Side-chain changes in a minibinder against ATP synthase F1 subunit epsilon

The site on ATP synthase F1 subunit epsilon from Candidatus Trichorickettsia mobilis posed a problem of mixed chemistry. Its strands carried nonpolar side chains among polar amides, bordered by loops bearing a proline and a glutamate. A binder had to cover the nonpolar surface without burying polar groups unpaired. All structures and outcomes here were predicted by computation, and none was tested experimentally.

Target sequence: MDKKATILVNIVTPTSLLVSCQASMVIIPGEEGEFGVLPRHMLLISNLSAGIVKITKNGDILRYFVDGGIAQVTETAVNILTEFSVNLAVEQKNIIIEKINNYKAELEKANDQLYMDLICSNIARYEAMLRYIRQ

Starting 92-residue binder: SKLTKEEVASIFITMAISVRTNSDDEDGPEDFEENVRELIRKVREDLADESGEGGEFLDFLEENIPTDPAEQVSFLMKLYKAVIRLVDERER

Structure prediction before any mutation:
Amino acid sequence: MDKKATILVNIVTPTSLLVSCQASMVIIPGEEGEFGVLPRHMLLISNLSAGIVKITKNGDILRYFVDGGIAQVTETAVNILTEFSVNLAVEQKNIIIEKINNYKAELEKANDQLYMDLICSNIARYEAMLRYIRQ
Amino acid sequence: SKLTKEEVASIFITMAISVRTNSDDEDGPEDFEENVRELIRKVREDLADESGEGGEFLDFLEENIPTDPAEQVSFLMKLYKAVIRLVDERER
Repeated sequence: MDKKATILVNIVTPTSLLVSCQASMVIIPGEEGEFGVLPRHMLLISNLSAGIVKITKNGDILRYFVDGGIAQVTETAVNILTEFSVNLAVEQKNIIIEKINNYKAELEKANDQLYMDLICSNIARYEAMLRYIRQ
Repeated sequence: SKLTKEEVASIFITMAISVRTNSDDEDGPEDFEENVRELIRKVREDLADESGEGGEFLDFLEENIPTDPAEQVSFLMKLYKAVIRLVDERER
């Protein structure tokens, strides 16, 4: 039985502990650039950009979109706290496009600046997700 | 000793993980409010002046500590940003 070094990956959102798994490597979208984490990495705190957390587990790469947040890296764990994250493997491109179009139509009707800003934020979020699905 | 950004981030992330691992659909952990108040107390000990806009915002957050788990995680993200800003201002 081969024992491979692993690091615990947690992704926490307001509604769930979306990810909690052991990984051999994690790639994180830091504000200063994408960086990789292996087990026994030095301590690090990083703000996150909108991007993809890539988790290497059992030879597979799991892809989770995150919309900003913070990451803490320790020797044994990568902990990510974010307002929004989804597993890209279960997202459907046509549904995301439909959401964007619905938000754009709602934006045309909106007359309150705070509500318009919220709609624009959601459009930007889903457009960012769509770019990563095509990649 | 003074709180560092690294200690602040570690505390907030630990609390957020605890909320999502130690709560049910209706209520977060029983000790969430106590832990938030203790953190705010530590932050106030580090401030040279508690009377600015940062202090007022901490007062607002301390008066509005939620019990719902999703609101607790969102609250932690707001508090984190506020505390990090105060730490940055102290260090200038």

The binder faced the target with helices 1 and 4. Each step altered the best design so far, called the reference, and was compared with it.

Step 1. Changing R to E at position 20, in helix 1, was predicted to be very harmful. Binder R20 had packed against target V12, T15, S16 and L17 and hydrogen-bonded to the backbone of P14 and T15. Glutamate lost the T15 contact and the hydrogen bonds, probably because a carboxylate cannot donate to backbone carbonyls. Binder A70 also lost contact with target P14.

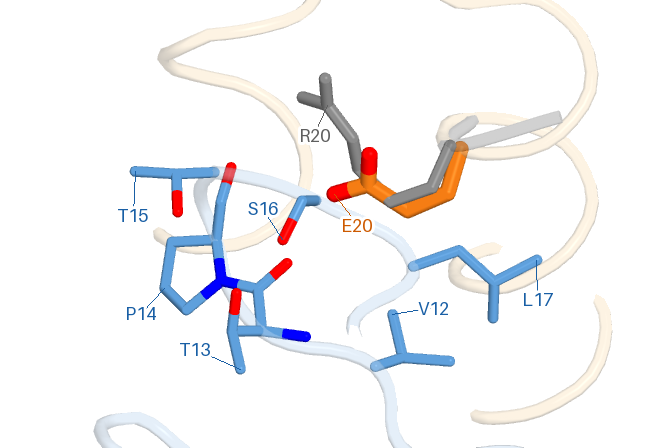
R to E at position 20 beside target residues V12 to L17, with the old side chain gray, the new one orange and the target's residues blue. These views use one predicted model apiece and draw its polar contacts as dashes; the discussion ignores those that don't recur across predictions.

Step 2. With A to L at position 70, in helix 4, predicted binding was much weaker. Alanine had rested on target P14, whereas leucine only grazed P14 and T15. Leucine may have fitted this loop poorly, although the contacts did not explain so large a loss.

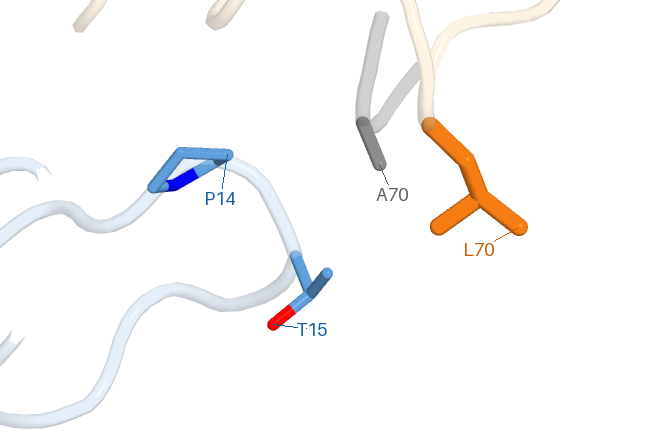
A to L at position 70, near target P14 and T15.

Step 3. The changes E to K at position 6, A to E at position 16 and V to L at position 73 were together predicted to be very harmful. The original residues had brushed target I45, packed against L81 and rested on P14, respectively. The variant could not be placed reliably on the target. A charge against nonpolar L81 was one plausible cause, but it was not tested alone.

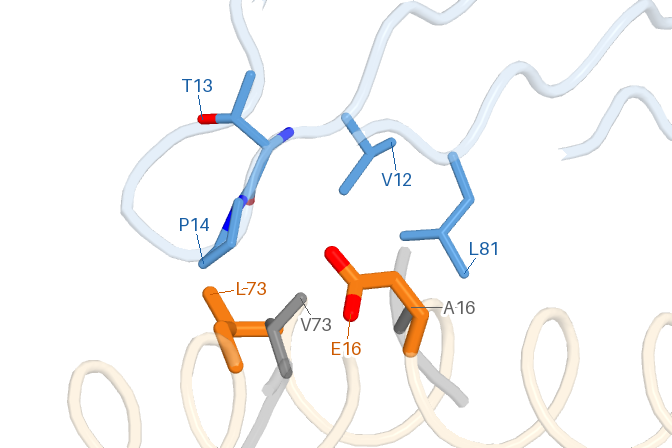
A to E at position 16 and V to L at position 73, with target V12, P14 and L81.

Step 4. Combining I to T at position 13, R to N at position 20 and V to Y at position 73 gave far weaker predicted binding. Binder I13, in helix 1, had packed against target I70, Q72 and N79. No dependable binding arrangement emerged. Lost nonpolar surface at 13, shorter reach at 20 or a bulky ring near target P14 could each have contributed.

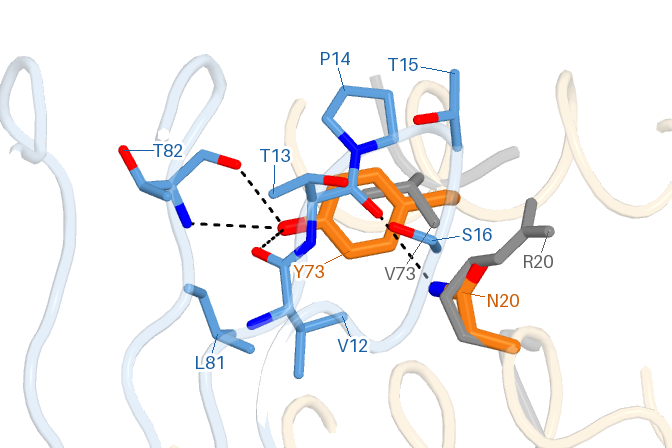
R to N at position 20 and V to Y at position 73, with target V12, P14, T15 and L81.

Step 5. Changing I to V at position 13, R to Y at position 20 and S to T at position 74 was predicted to be harmful. Valine kept isoleucine's partners. Tyrosine kept the backbone hydrogen bond to target P14, but lost the one to T15 and the packing on target L17. Threonine, in helix 4, grazed only P14, where serine had also grazed E83. Binder A70 lost its P14 contact, and a new salt bridge from binder K81 to target E83 evidently did not make up the losses.

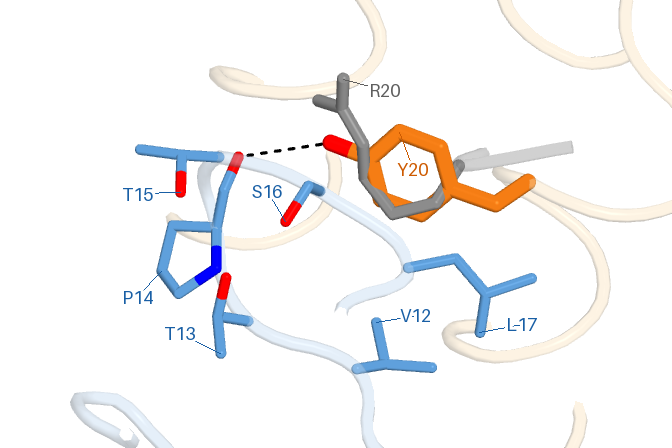
R to Y at position 20, beside target residues V12 to L17.

Step 6. Predicted binding was much weaker after M to K at position 77, in helix 4. Methionine had lain against target L81, T82 and E83, and the lysine variant had no reliable placement. Despite the nearby acid, this position seemed to need an uncharged side chain, probably to cover L81.

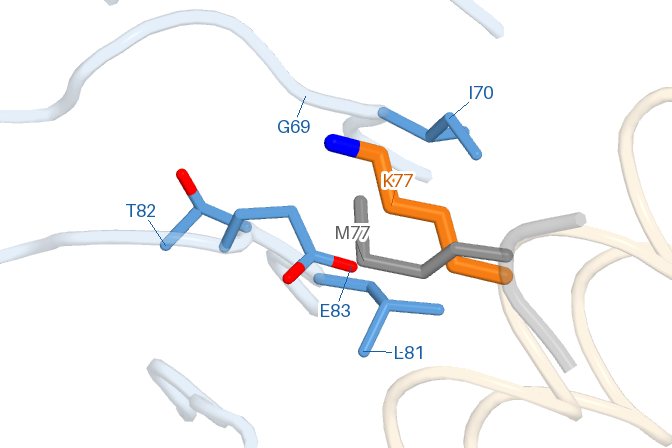
M to K at position 77, with target I70, L81, T82 and E83.

Step 7. A set of changes in helix 1, I to D at position 13, A to V at position 16 and I to F at position 17, was predicted to be very harmful. Binder I17 had packed against target N79, but the variant's contacts could not be established. A carboxylate facing target I70 or extra bulk beside L81 and N79 might have been responsible.

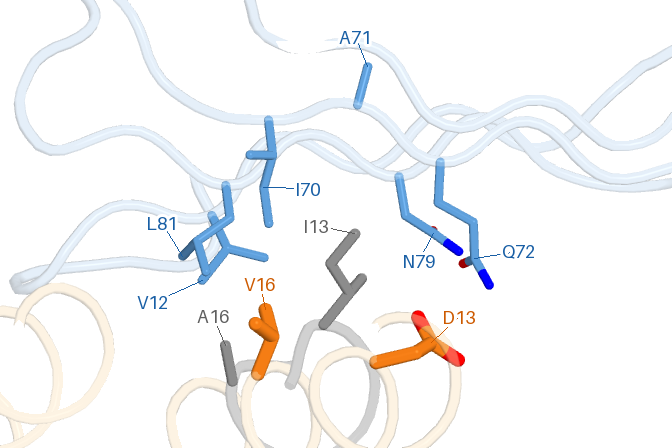
I to D at position 13 and A to V at position 16, laid onto the earlier design's pose near target I70, Q72, N79 and L81.

Step 8. Together, E to L at position 6, S to E at position 10 and A to I at position 70 were predicted to be harmless, with no clear gain. Leucine packed against target L44 and I45, extending glutamate's faint contact. Position 10 lost its hydrogen bond to target Q72, and isoleucine at 70 packed against both P14 and T15. Gains and losses may have cancelled, and size alone evidently did not account for step 2.

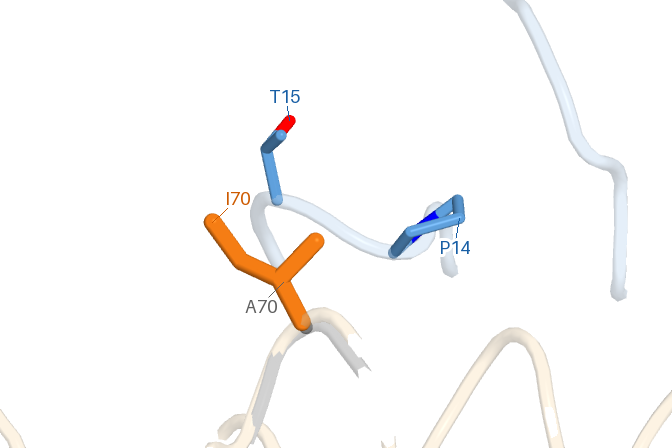
A to I at position 70, near target P14 and T15.

Step 9. With I to P at position 17, R to T at position 20 and M to K at position 77, predicted binding was far weaker. No trustworthy complex was obtained. The lysine had been very harmful by itself in step 6. In addition, proline could have disrupted helix 1 opposite target N79, and threonine lacked arginine's reach toward the P14 loop.

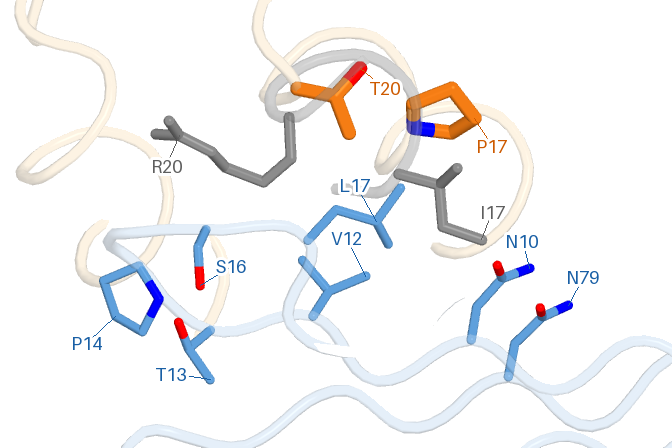
R to T at position 20 and I to P at position 17, laid onto the earlier design's pose near target V12, P14, L17 and N79.

Step 10. Changing S to R at position 74 was predicted to be helpful. Serine had hardly reached target P14 and E83, whereas arginine packed against P14 and formed a salt bridge with E83. Its long chain and charged tip apparently suited a proline ring lying near an acid. This design became the reference.

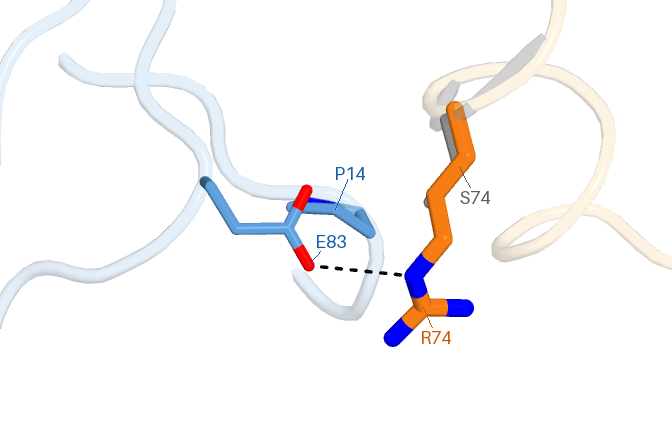
S to R at position 74, with target P14 and E83.

Step 11. Predicted binding was essentially unchanged by M to L at position 77. Leucine kept the contacts with target L81 and E83 but not T82, while binder Y80 gained a hydrogen bond to target N47. Unlike lysine, leucine preserved the nonpolar character of the position. The reference was retained.

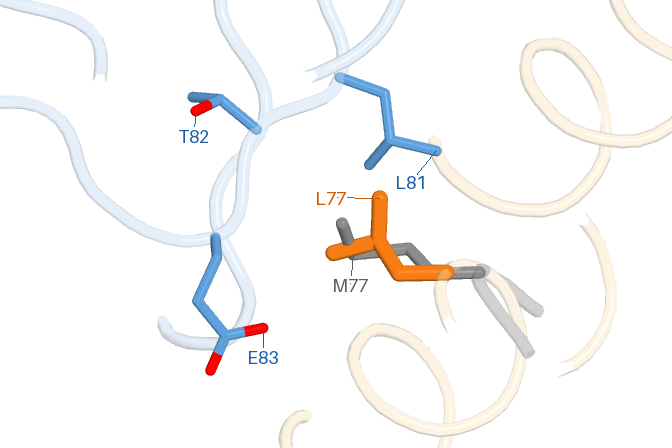
M to L at position 77, with target L81, T82 and E83.

Step 12. The changes I to V at position 17, R to Y at position 20 and T to S at position 21 were predicted to be very harmful. Valine kept target N79 and added V12, which binder V73 also contacted. Tyrosine hydrogen-bonded to the backbone of target P14 and packed along that loop, but lost V12, L17 and the T15 hydrogen bond. Serine lost threonine's faint contact with target L17. Poorer coverage of that residue may have mattered, though no change was isolated.

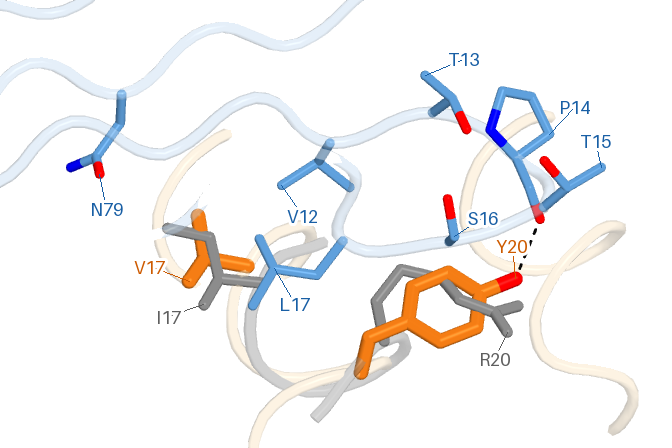
R to Y at position 20 and I to V at position 17, with target V12, P14, L17 and N79.

Step 13. Much weaker binding was predicted for I to V at position 13, A to S at position 70 and R to T at position 74. Valine again kept isoleucine's partners, and binder I17 gained target N10. Serine and threonine, however, only skimmed target P14, and the salt bridge to E83 disappeared. Helix 4 had probably loosened its hold on these loops.

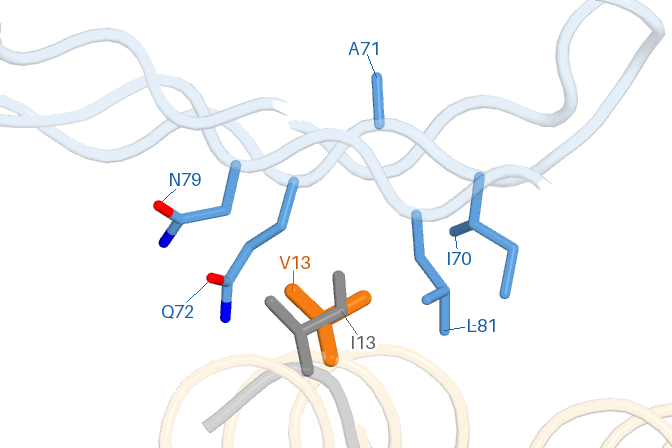
I to V at position 13, with target I70, Q72, N79 and L81.

Step 14. Combining E to D at position 6, A to V at position 16 and R to E at position 20 was predicted to be very harmful. The original residues had contacted target I45, L81 and the P14 loop, respectively, but the variant's position on the target was uncertain. Given step 1, glutamate at 20 could have sufficed to cause the loss.

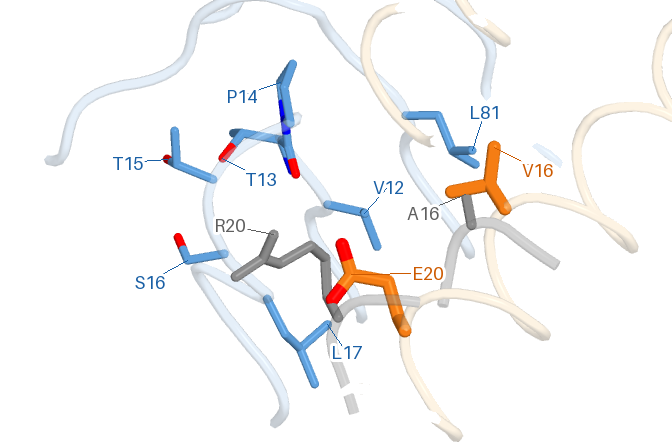
R to E at position 20 and A to V at position 16, with target V12, P14, T15 and L81.

Step 15. Predicted binding was stronger with F to A at position 12, I to L at position 17 and M to L at position 77. In helix 1, phenylalanine had made no stable target contact, while alanine lightly touched L81. Leucine at 17 extended the packing from target N79 to N10 and V12. Leucine at 77 kept methionine's partners, and binder Y80 again hydrogen-bonded to target N47. Since the change at 77 had been neutral alone, the gain probably involved position 12, position 17 or both. This design, still carrying R74, became the reference.

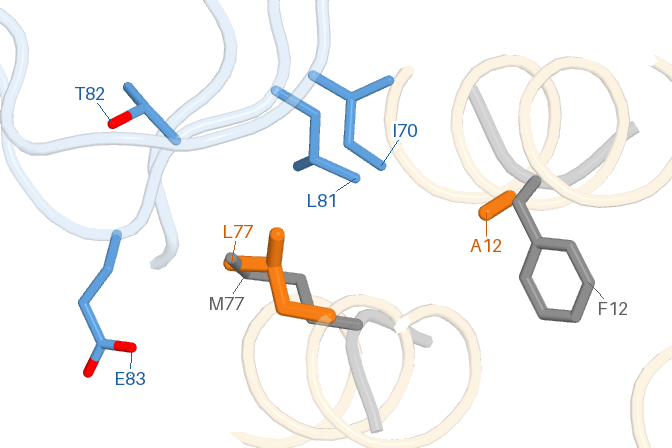
M to L at position 77 and F to A at position 12, with target I70, L81, T82 and E83.

Step 16. Changing R to M at position 20 was predicted to be harmful. Methionine still packed against target V12, S16 and L17, but lost T15 and the backbone hydrogen bond that arginine made to P14 in this reference. It seemed to stand in for arginine's nonpolar stem but not its polar tip.

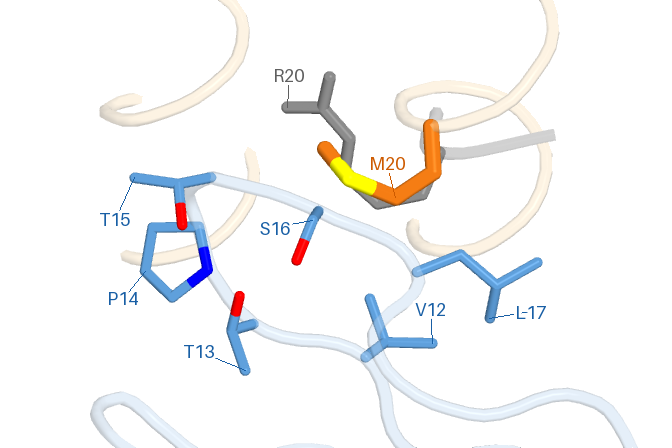
R to M at position 20, beside target residues V12 to L17.

Step 17. With I to V at position 13, R to M at position 20 and E to D at position 63, predicted binding was weaker. Valine kept target N79 but lost I70, Q72 and L81, and methionine behaved as in step 16. Position 63, in helix 3, had no lasting target contact in either form. Methionine alone could have accounted for the outcome.

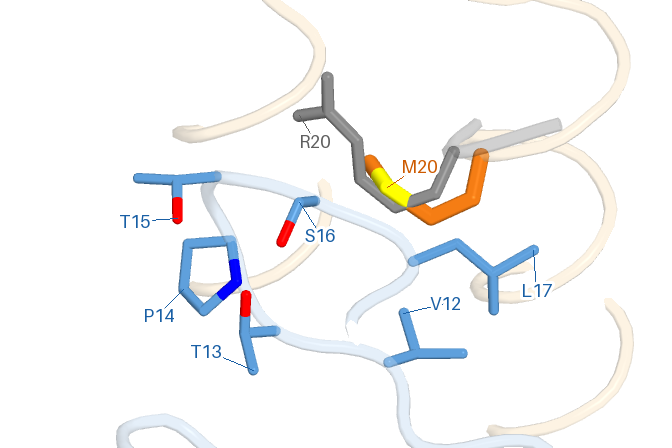
R to M at position 20, with target V12, P14, T15, S16 and L17.

Step 18. Changing E to D at position 6 was predicted to be harmless. Both acids packed against target I45, suggesting that their difference in length mattered little here. The reference was retained.

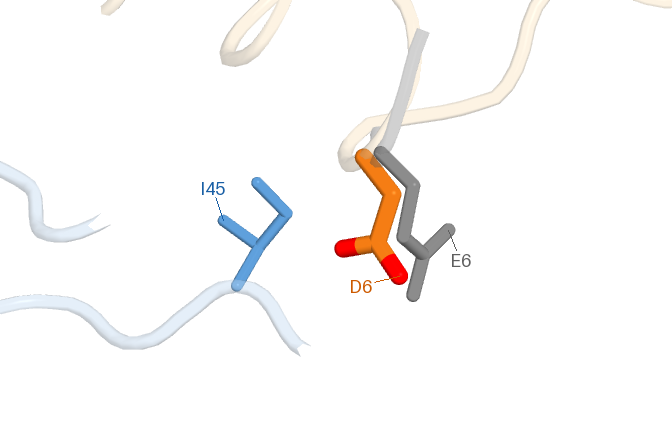
E to D at position 6, near target I45.

The best design was that of step 15, carrying F to A at position 12, I to L at position 17, S to R at position 74 and M to L at position 77. Its interface was modelled with confidence, and its predicted binding was much stronger than that of the starting design.

Final binder: SKLTKEEVASIAITMALSVRTNSDDEDGPEDFEENVRELIRKVREDLADESGEGGEFLDFLEENIPTDPAEQVRFLLKLYKAVIRLVDERER

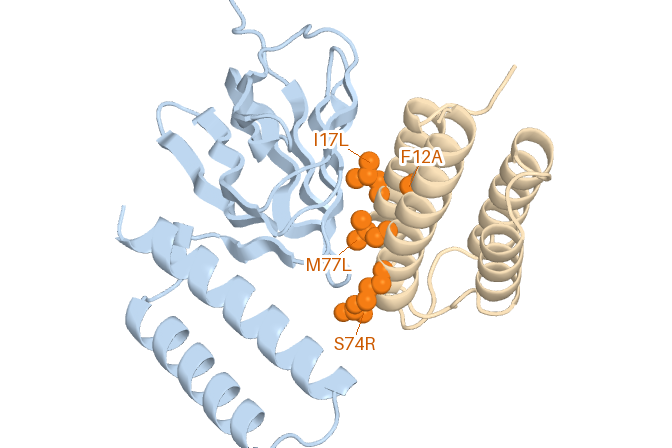
The final complex, with the target pale blue, the binder pale orange and the side chains that differ from the start as orange spheres.

Overall, the predictions favored a nonpolar center flanked by arginines. Binder R20 combined packing on target V12 and L17 with hydrogen bonding to the P14 backbone, and every variant that replaced it was predicted to bind more weakly. Binder R74 packed on target P14 and paired with E83. Position 77 accepted leucine or methionine against target L81. The best design also placed I13 against target I70, Q72, N79 and L81, A16 against L81, and L17 against N10, V12 and N79, although these binder positions were only varied in combination. Binder A70 and V73 covered target P14, while binder S10 and Y80 hydrogen-bonded to target Q72 and N47. Position 6 appeared tolerant. The predictions argued against glutamate or methionine at binder position 20, lysine at 77 and leucine at 70, and less certainly against acids at 13 or 16.